How does a protein grip a surface that is partly greasy and partly charged? The target here, a PilZ domain-containing protein from Thalassobacillus, offers a face made mostly of beta strands, where exposed hydrophobic side chains lie among lysines, aspartates and glutamines. A binder has to cover the former without stranding the latter.

Target sequence: MYYRRNEAFRYSFEPNLAAKFIANTSEQTKGELHILDISLHGMKVNLPAHPYQKGDKIFIQFMLVNQQFDVDGEIVWLKPLGKKVQAGVQLSTTESVRKQLVDQLKVYAKKKNDSAG

Starting binder, a nanobody: EVQLVESGGGLVQAGGSLRLSCAASGFTFSRALFTWYRQAPGKEREWVAAIFPSGATSYADSVKGRFTISRDNSKNTVYLQMNSLKPEDTAVYYCNVHRFVSISDILDYWGQGTQVTVSS

Folding the sequences together gives this model.
Amino acid sequence: MYYRRNEAFRYSFEPNLAAKFIANTSEQTKGELHILDISLHGMKVNLPAHPYQKGDKIFIQFMLVNQQFDVDGEIVWLKPLGKKVQAGVQLSTTESVRKQLVDQLKVYAKKKNDSAG
Amino acid sequence: EVQLVESGGGLVQAGGSLRLSCAASGFTFSRALFTWYRQAPGKEREWVAAIFPSGATSYADSVKGRFTISRDNSKNTVYLQMNSLKPEDTAVYYCNVHRFVSISDILDYWGQGTQVTVSS
């Protein structure tokens, strides 16, 4: 994981990061999702199959190393993939949360690389 | 211990207004997702309004433009301002907070509810 002056920050999880979610669909859907990648203002996720709509609000909880993150956002695109739905989520985070996210992603990436060695 | 206490319900004429309150304790208020639900006699409980940690709000179609959810972090209290009330809004209103206790488990905490009755 890295950030370049001329490029958007983005981290891809391998394996995908498990998280909990609550989405405000017509009946409020909750369960587990997997985060494929994350940037300062967005996520790509795999959701369990459900008729989500663009504009649905979503609350997501995940752990990085030693820190829990509770973030909310809005589904901005959807791609049905059979038994799951891939989605883009635009996050509504504060600058403080974004700084914490970057710091913890750097720690997470370092620990991942050390374990691979 | 998580506690949610609703208040502000009552009897009101159609077209009137009420403000519900939900006093919360026993968890980090500012990081929680709060949802107002309601349950009319013989019907299933349904969500009506939610407020996210960011301050973003979400509303069920049946209440959009009439209800406003808000919160005051200094008082650990969530509010539901209900305007232009209709008889079909008659229900027990519940405050709920969602807490994630594990990756596989979400616990819901509920208040005891407050009755809202809208007469024609």

All structures and binding outcomes here come from computer prediction, not from experiments. Residues are numbered sequentially along each chain, not by an antibody scheme. Each mutant is built on, and compared with, the best design so far.

## Mutant 1: R31Q, S54N

In the binder's CDR1 loop, Arg31 makes a salt bridge to the target's Asp70 and a hydrogen bond to its Gln68 backbone. Ser54, in CDR2, hydrogen-bonds to the target's Asp72. Together, these mutations shift predicted binding sharply for the worse. No reliable pose emerges, so disruption beside the two aspartates is only a guess.

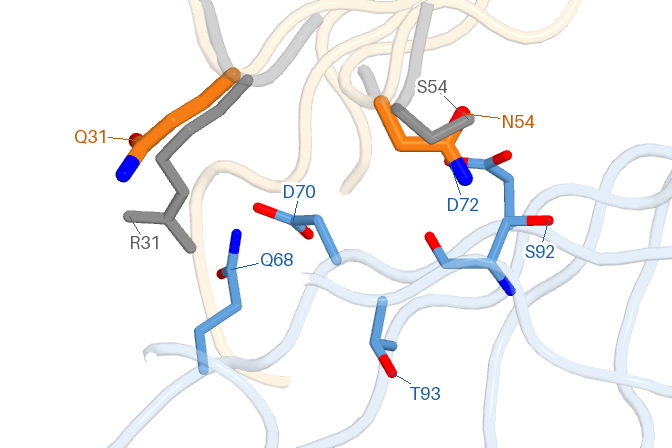
R31Q and S54N overlaid on the earlier pose near target Gln68, Asp70 and Asp72, with old side chains gray, new ones orange and target residues blue. Dashes in these pictures mark polar contacts in a single prediction; the text follows the consensus of the predictions, so the two can differ.

## Mutant 2: F100H, S102N

In CDR3, Phe100 rests against the target's Lys20, Ile22, Phe59 and Gln61, while Ser102 grazes Lys20. This mutant is predicted to be about as effective a binder, and the starting design stays. His100 instead packs against and hydrogen-bonds to the target's Gln68, perhaps offsetting the lost packing. Asn102 finds no steady partner.

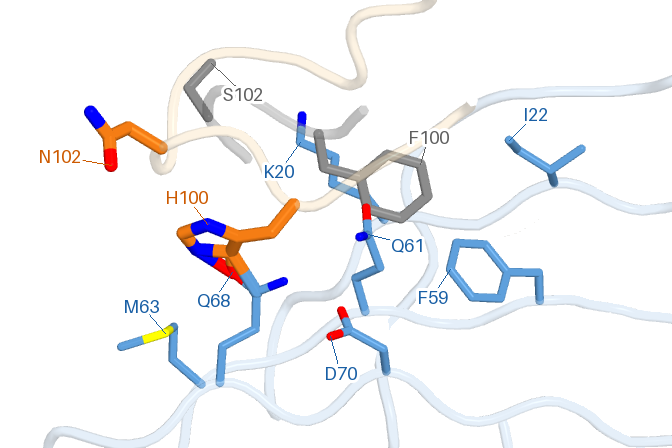
F100H and S102N near target Lys20, Ile22, Phe59, Gln61 and Gln68.

## Mutant 3: R31K, D105E

Both mutations preserve charge. Arg31 pairs with the target's Asp70, and Asp105 in CDR3 skims its Lys20. The pair reduces predicted binding. Lys31 loses the salt bridge and hydrogen bond, while Glu105 stays peripheral. Those losses may matter in this setting, but neither mutation is isolated.

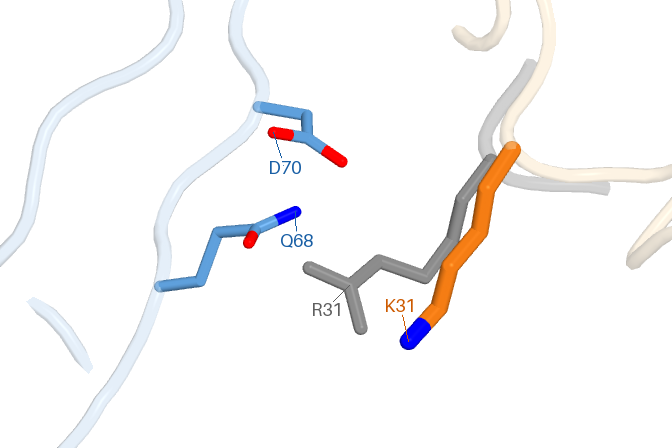
R31K beside target Gln68 and Asp70.

## Mutant 4: A56S, H98N

Ala56 in CDR2 brushes the target's Asp72, and His98 in CDR3 touches its Ile22 and hydrogen-bonds to Gln28. In silico, affinity improves, making this the best design so far. Asn98 keeps those contacts and adds a hydrogen bond to the target's Lys30, while Ser56 remains marginal. A compact amide plausibly suits both polar partners, though the credit belongs to the pair.

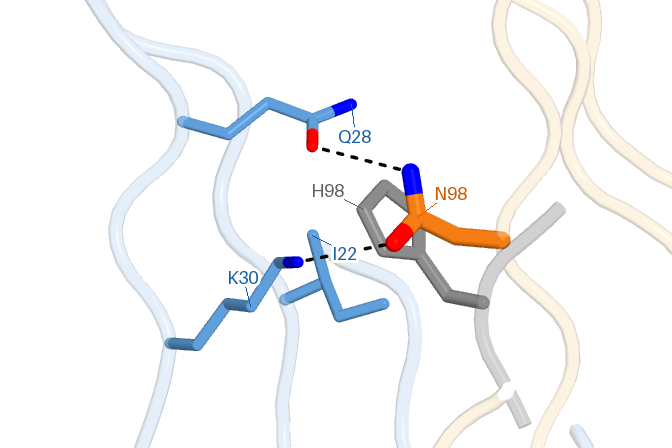
H98N with target Ile22, Gln28 and Lys30.

## Mutant 5: D105E

The binder's Asp105 now has no steady target contact. Lengthened by one carbon, it gives a mutant predicted to bind more strongly, and the change is kept. Glu105 has no steady contact either, but the binder's Phe100 gains a backbone hydrogen bond to the target's Gln68. The effect may be indirect, through loop shape.

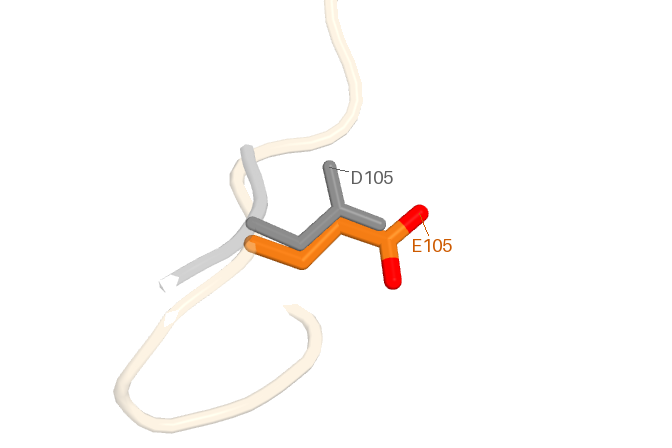
D105E, with no target residue close enough to draw.

## Mutant 6: N98G, F100L

Asn98 links the target's Gln28 and Lys30, and Phe100 covers the patch around its Ile22 and Phe59. These mutations push predicted binding far downward, leaving no trustworthy pose. Removing the amide and the ring together probably takes away too much of CDR3's grip.

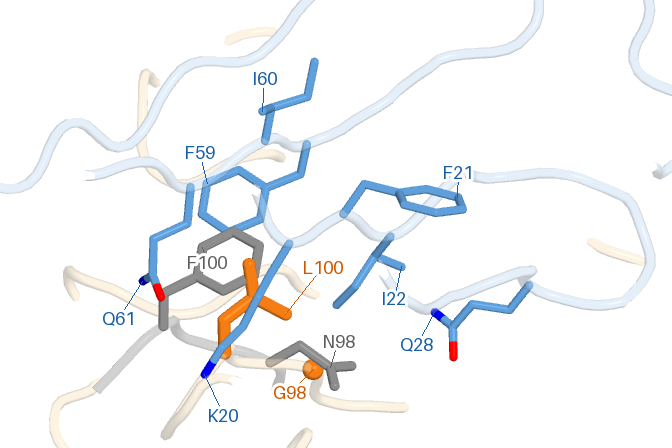
F100L and N98G near target Ile22, Gln28, Phe59 and Gln61.

## Mutant 7: N98D, F100L, S102G, D108T

The same two positions change, along with Ser102, whose backbone bonds to the target's Gln61, and Asp108, which pairs with its Lys30. Modelled binding shifts very unfavorably, again without a dependable pose. Asp98 might seem a natural partner for that lysine, but the set as a whole gives up a ring and an established salt bridge.

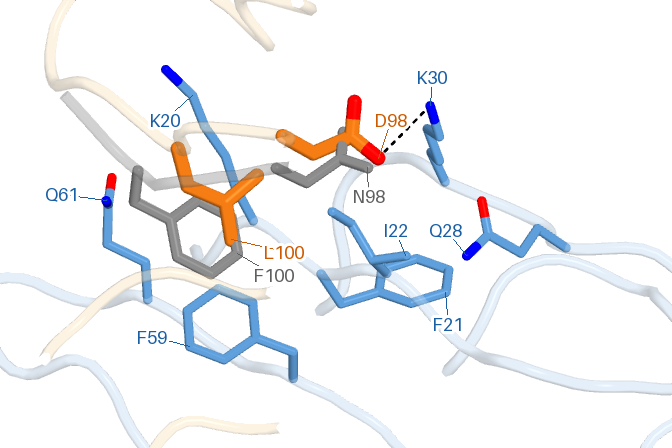
F100L and N98D near target Ile22, Gln28, Lys30 and Phe59.

## Mutant 8: R31K, V101G, S102P, D108E

Arg31 and Asp108 form salt bridges to the target's Asp70 and Lys30. Val101 grazes its Gln68, and the Ser102 backbone bonds to Gln61. This is a stronger predicted binder, and all four mutations carry forward.

Gly101 takes over the bond to the target's Gln61, and Glu108 keeps the bridge to Lys30. In the binder's framework, Tyr37 regains a hydrogen bond to the target's Gln28, and Trp47 to the backbone of its Thr25 and Ser26. Flexible glycine beside rigid proline may form a turn that seats the nanobody better. Lys31 loses the bridge to Asp70, so that interaction appears dispensable here.

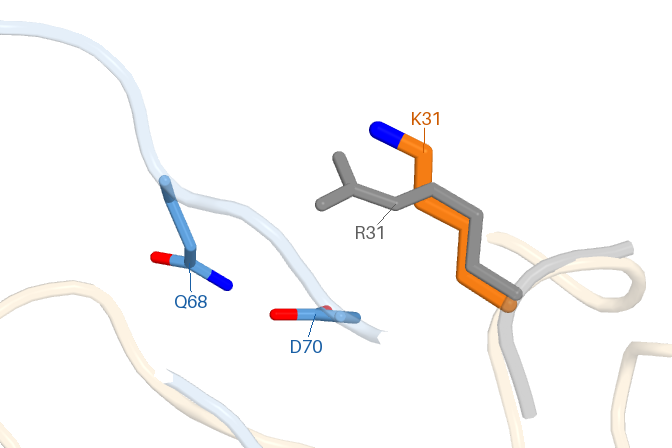
R31K near target Gln68 and Asp70.

## Mutant 9: T35I, F100V

Thr35 in CDR1 hydrogen-bonds to the target's Gln28, and Phe100 fills the patch by its Phe59. The mutations greatly reduce predicted binding. Ile35 has no hydroxyl to offer, Val100 makes no steady contact, and the binder's Asn98 loses its hydrogen bonds. Both the polar and the greasy contacts seem to suffer.

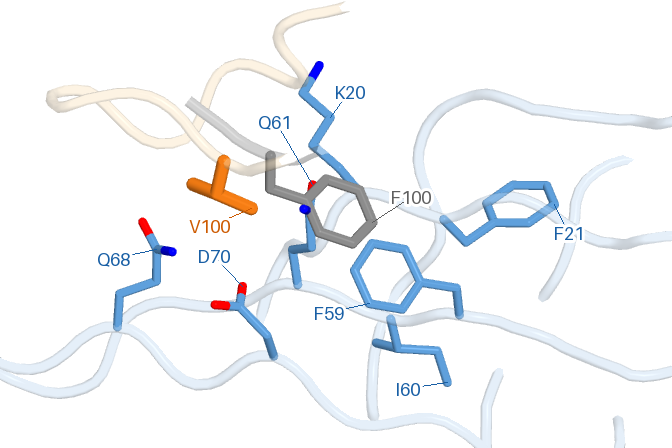
F100V near target Lys20, Phe59, Ile60 and Gln61.

## Mutant 10: F52Y, P102Q, S104G, I106T

Phe52 in CDR2 lies against the target's Asn24, Lys57, Ile58, Phe59 and Asp72, and Ile106 against its Ile22 and Lys30. Pro102 and Ser104 make only glancing contact. Computed affinity declines. Tyr52 hydrogen-bonds to the target's Asn24 but leaves Ile58, and Thr106 keeps the same neighbors. The binder's Thr35 and Tyr37 release the target's Gln28, suggesting a costly shift in seating.

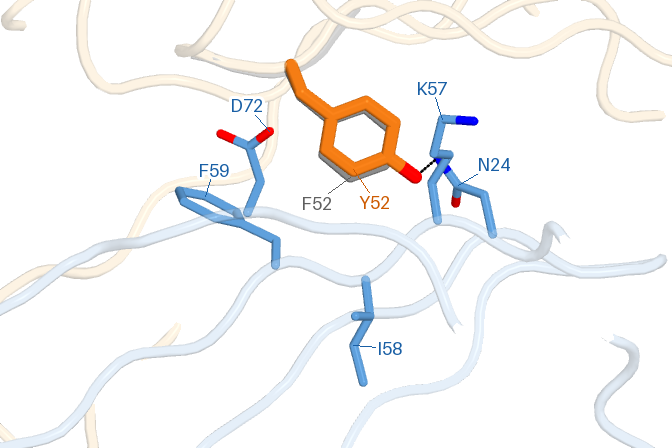
F52Y with target Asn24, Lys57, Ile58, Phe59 and Asp72.

## Mutant 11: S104G

Ser104 sits at the fringe of the target's Lys20 and Gln61. The glycine mutant is predicted to bind about as strongly, and is not adopted. Contacts are unchanged, so the hydroxyl seems to add little, and mutant 10's decline probably involves its other mutations.

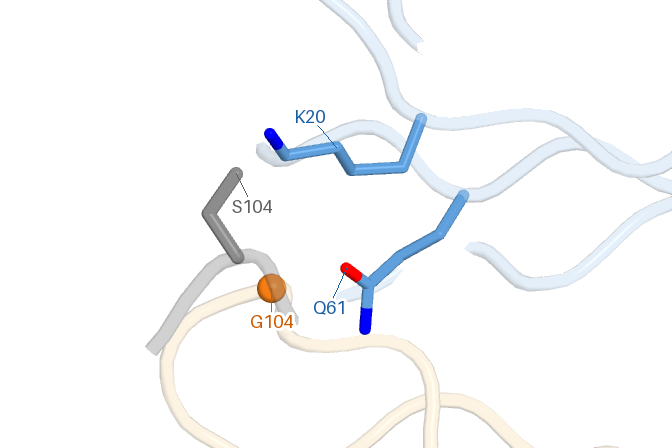
S104G beside target Lys20 and Gln61.

## Mutant 12: N96L, G101A

Asn96 in CDR3 brushes the target's Gln28, and the Gly101 backbone bonds to its Gln61. This pair nudges no charges but pushes predicted binding downward. Both contacts survive, yet the binder's Tyr37 and Trp47 lose their hydrogen bonds. Added bulk at either position may disturb how the framework sits.

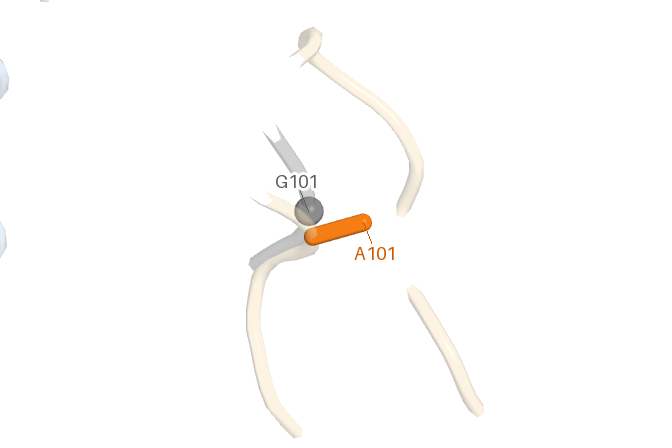
G101A, with no target residue near enough to appear.

## Mutant 13: N96F, F100M

Asn96 is again at the edge of the target's Gln28, with Phe100 spread between its Lys20 and Asp70. The mutations shift predicted binding steeply downward. Met100 retains most of the ring's neighbors, but the binder's Thr35 and Tyr37 let go of Gln28. Phe96 may crowd that polar cluster, and a flexible methionine may poorly imitate a flat ring.

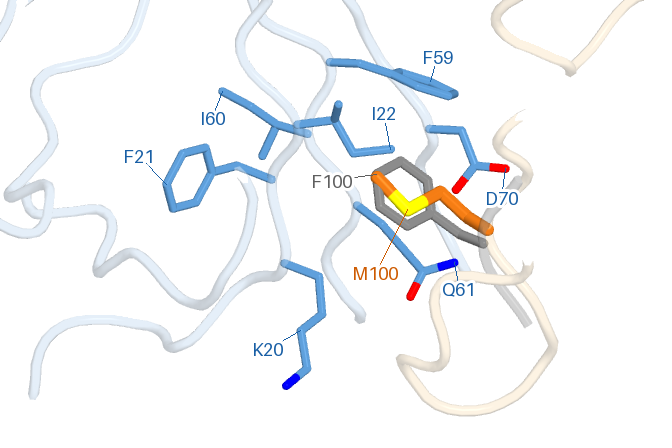
F100M near target Lys20, Ile22, Phe59, Gln61 and Asp70.

## Mutant 14: R99F, P102I, I103R, S104G

In CDR3, Arg99 and Ile103 have no steady partners, while Pro102 skims the target's Gln68 and Ser104 its Lys20 and Gln61. The mutant is a roughly equal binder in the prediction, and is not kept. The new side chains stay just as detached, which probably explains the tolerance. Even losing the bond from the binder's Gly101 to Gln61 brings no evident net cost.

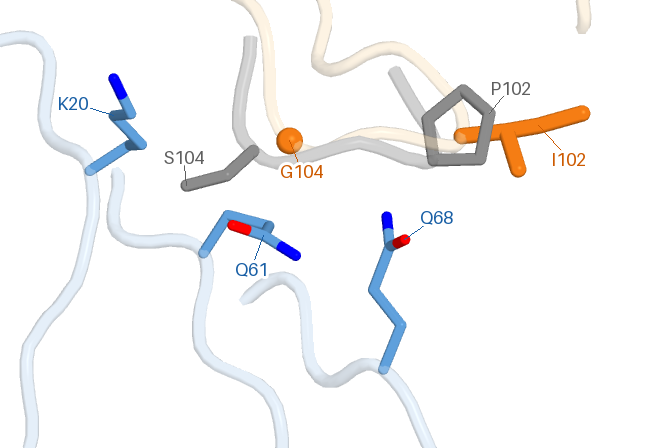
S104G and P102I near target Lys20, Gln61 and Gln68.

## Mutant 15: P53R, F100I

Pro53 in CDR2 and Phe100 both lean on the target's Phe59. Replacing them cuts predicted binding severely. Arg53 gains a salt bridge to the target's Asp72, but the binder's Ser54 loses a hydrogen bond to that same residue, and Ile100 covers less of the patch. The new charge pair apparently cannot repay the losses.

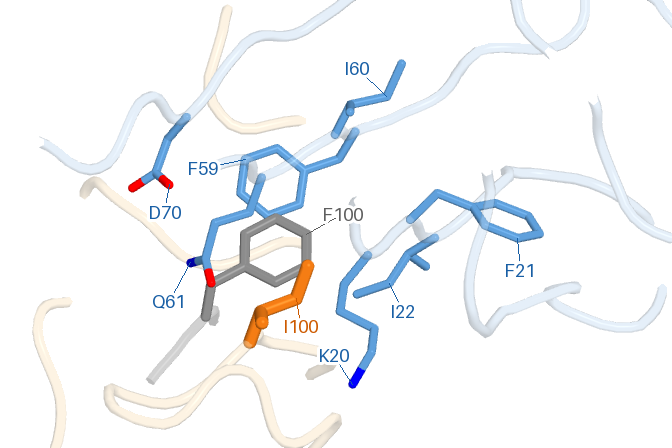
F100I near target Ile22, Phe59, Ile60 and Asp70.

## Mutant 16: S54T, N98R, G101S, E105G

Ser54 bonds to the target's Asp72, Asn98 to its Gln28 and Lys30, and Gly101 to Gln61, which Glu105 grazes. In silico, affinity falls a long way. Arg98 places a positive charge beside the target's Lys30, a likely source of repulsion. Thr54 also loses the backbone bond to Asp72, and Ser101 switches to the target's Lys20.

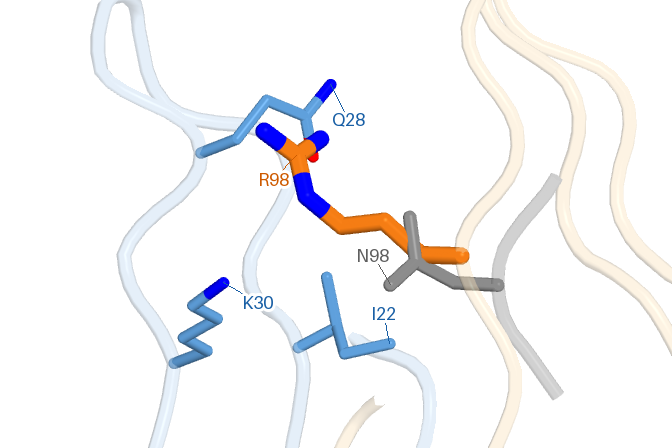
N98R with target Ile22, Gln28 and Lys30.

## Mutant 17: T35Y, T57I, G101L, S104I

Thr35 and Gly101 bond to the target's Gln28 and Gln61. The binder's Thr57 brushes the target's Lys57, and Ser104 is peripheral. This bulkier mutant is predicted to bind much less strongly. Ile104 gains broad packing around the target's Phe62 and Met63, but Tyr35 redirects its hydrogen bond to Asn24, and Leu101 loses the bond to Gln61. The binder's Trp47 also loses its hydrogen bonds, so the extra bulk may displace the framework.

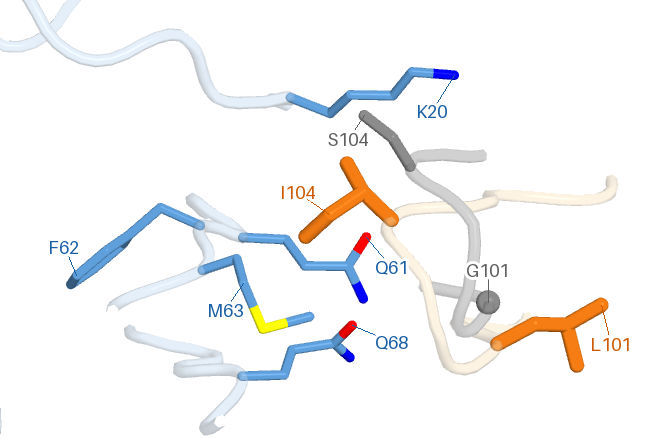
S104I and G101L near target Lys20, Gln61, Phe62, Met63 and Gln68.

## What this target wants

The best design overall is mutant 8, carrying R31K, A56S, H98N, V101G, S102P, D105E and D108E. It is predicted to bind far better than the start, with a confidently modelled interface.

Final sequence: EVQLVESGGGLVQAGGSLRLSCAASGFTFSKALFTWYRQAPGKEREWVAAIFPSGSTSYADSVKGRFTISRDNSKNTVYLQMNSLKPEDTAVYYCNVNRFGPISEILEYWGQGTQVTVSS

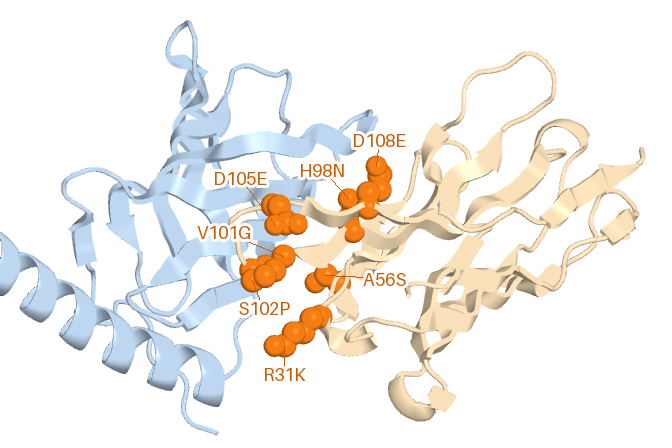
The final complex, with the target pale blue, the binder pale orange and side chains that differ from the start as orange spheres.

The predictions favor a hydrophobic cover over the target's Ile22 and Phe59, supplied by the binder's Leu33, Phe52, Pro53, Phe100 and Ile106. Position 100 seems to want a ring. The histidine mutant holds level, while every mutant with leucine, valine, methionine or isoleucine there fares far worse, though always alongside other mutations.

Around that cover, they favor well-placed polar groups: Thr35, Tyr37 and Asn98 for the target's Gln28, Asn98 and an acid at 108 for its Lys30, and Ser54 for its Asp72. The framework contributes too, with Trp47 bonding to the target's Thr25 and Ser26 backbone. Glycine at binder position 101 and glutamate at 105 may help through loop shape, while 99 and 102 to 104 tolerate considerable change.

The predictions argue against bulk at binder positions 35 and 96, positive charge beside the target's Lys30, and new contacts gained at the expense of this core.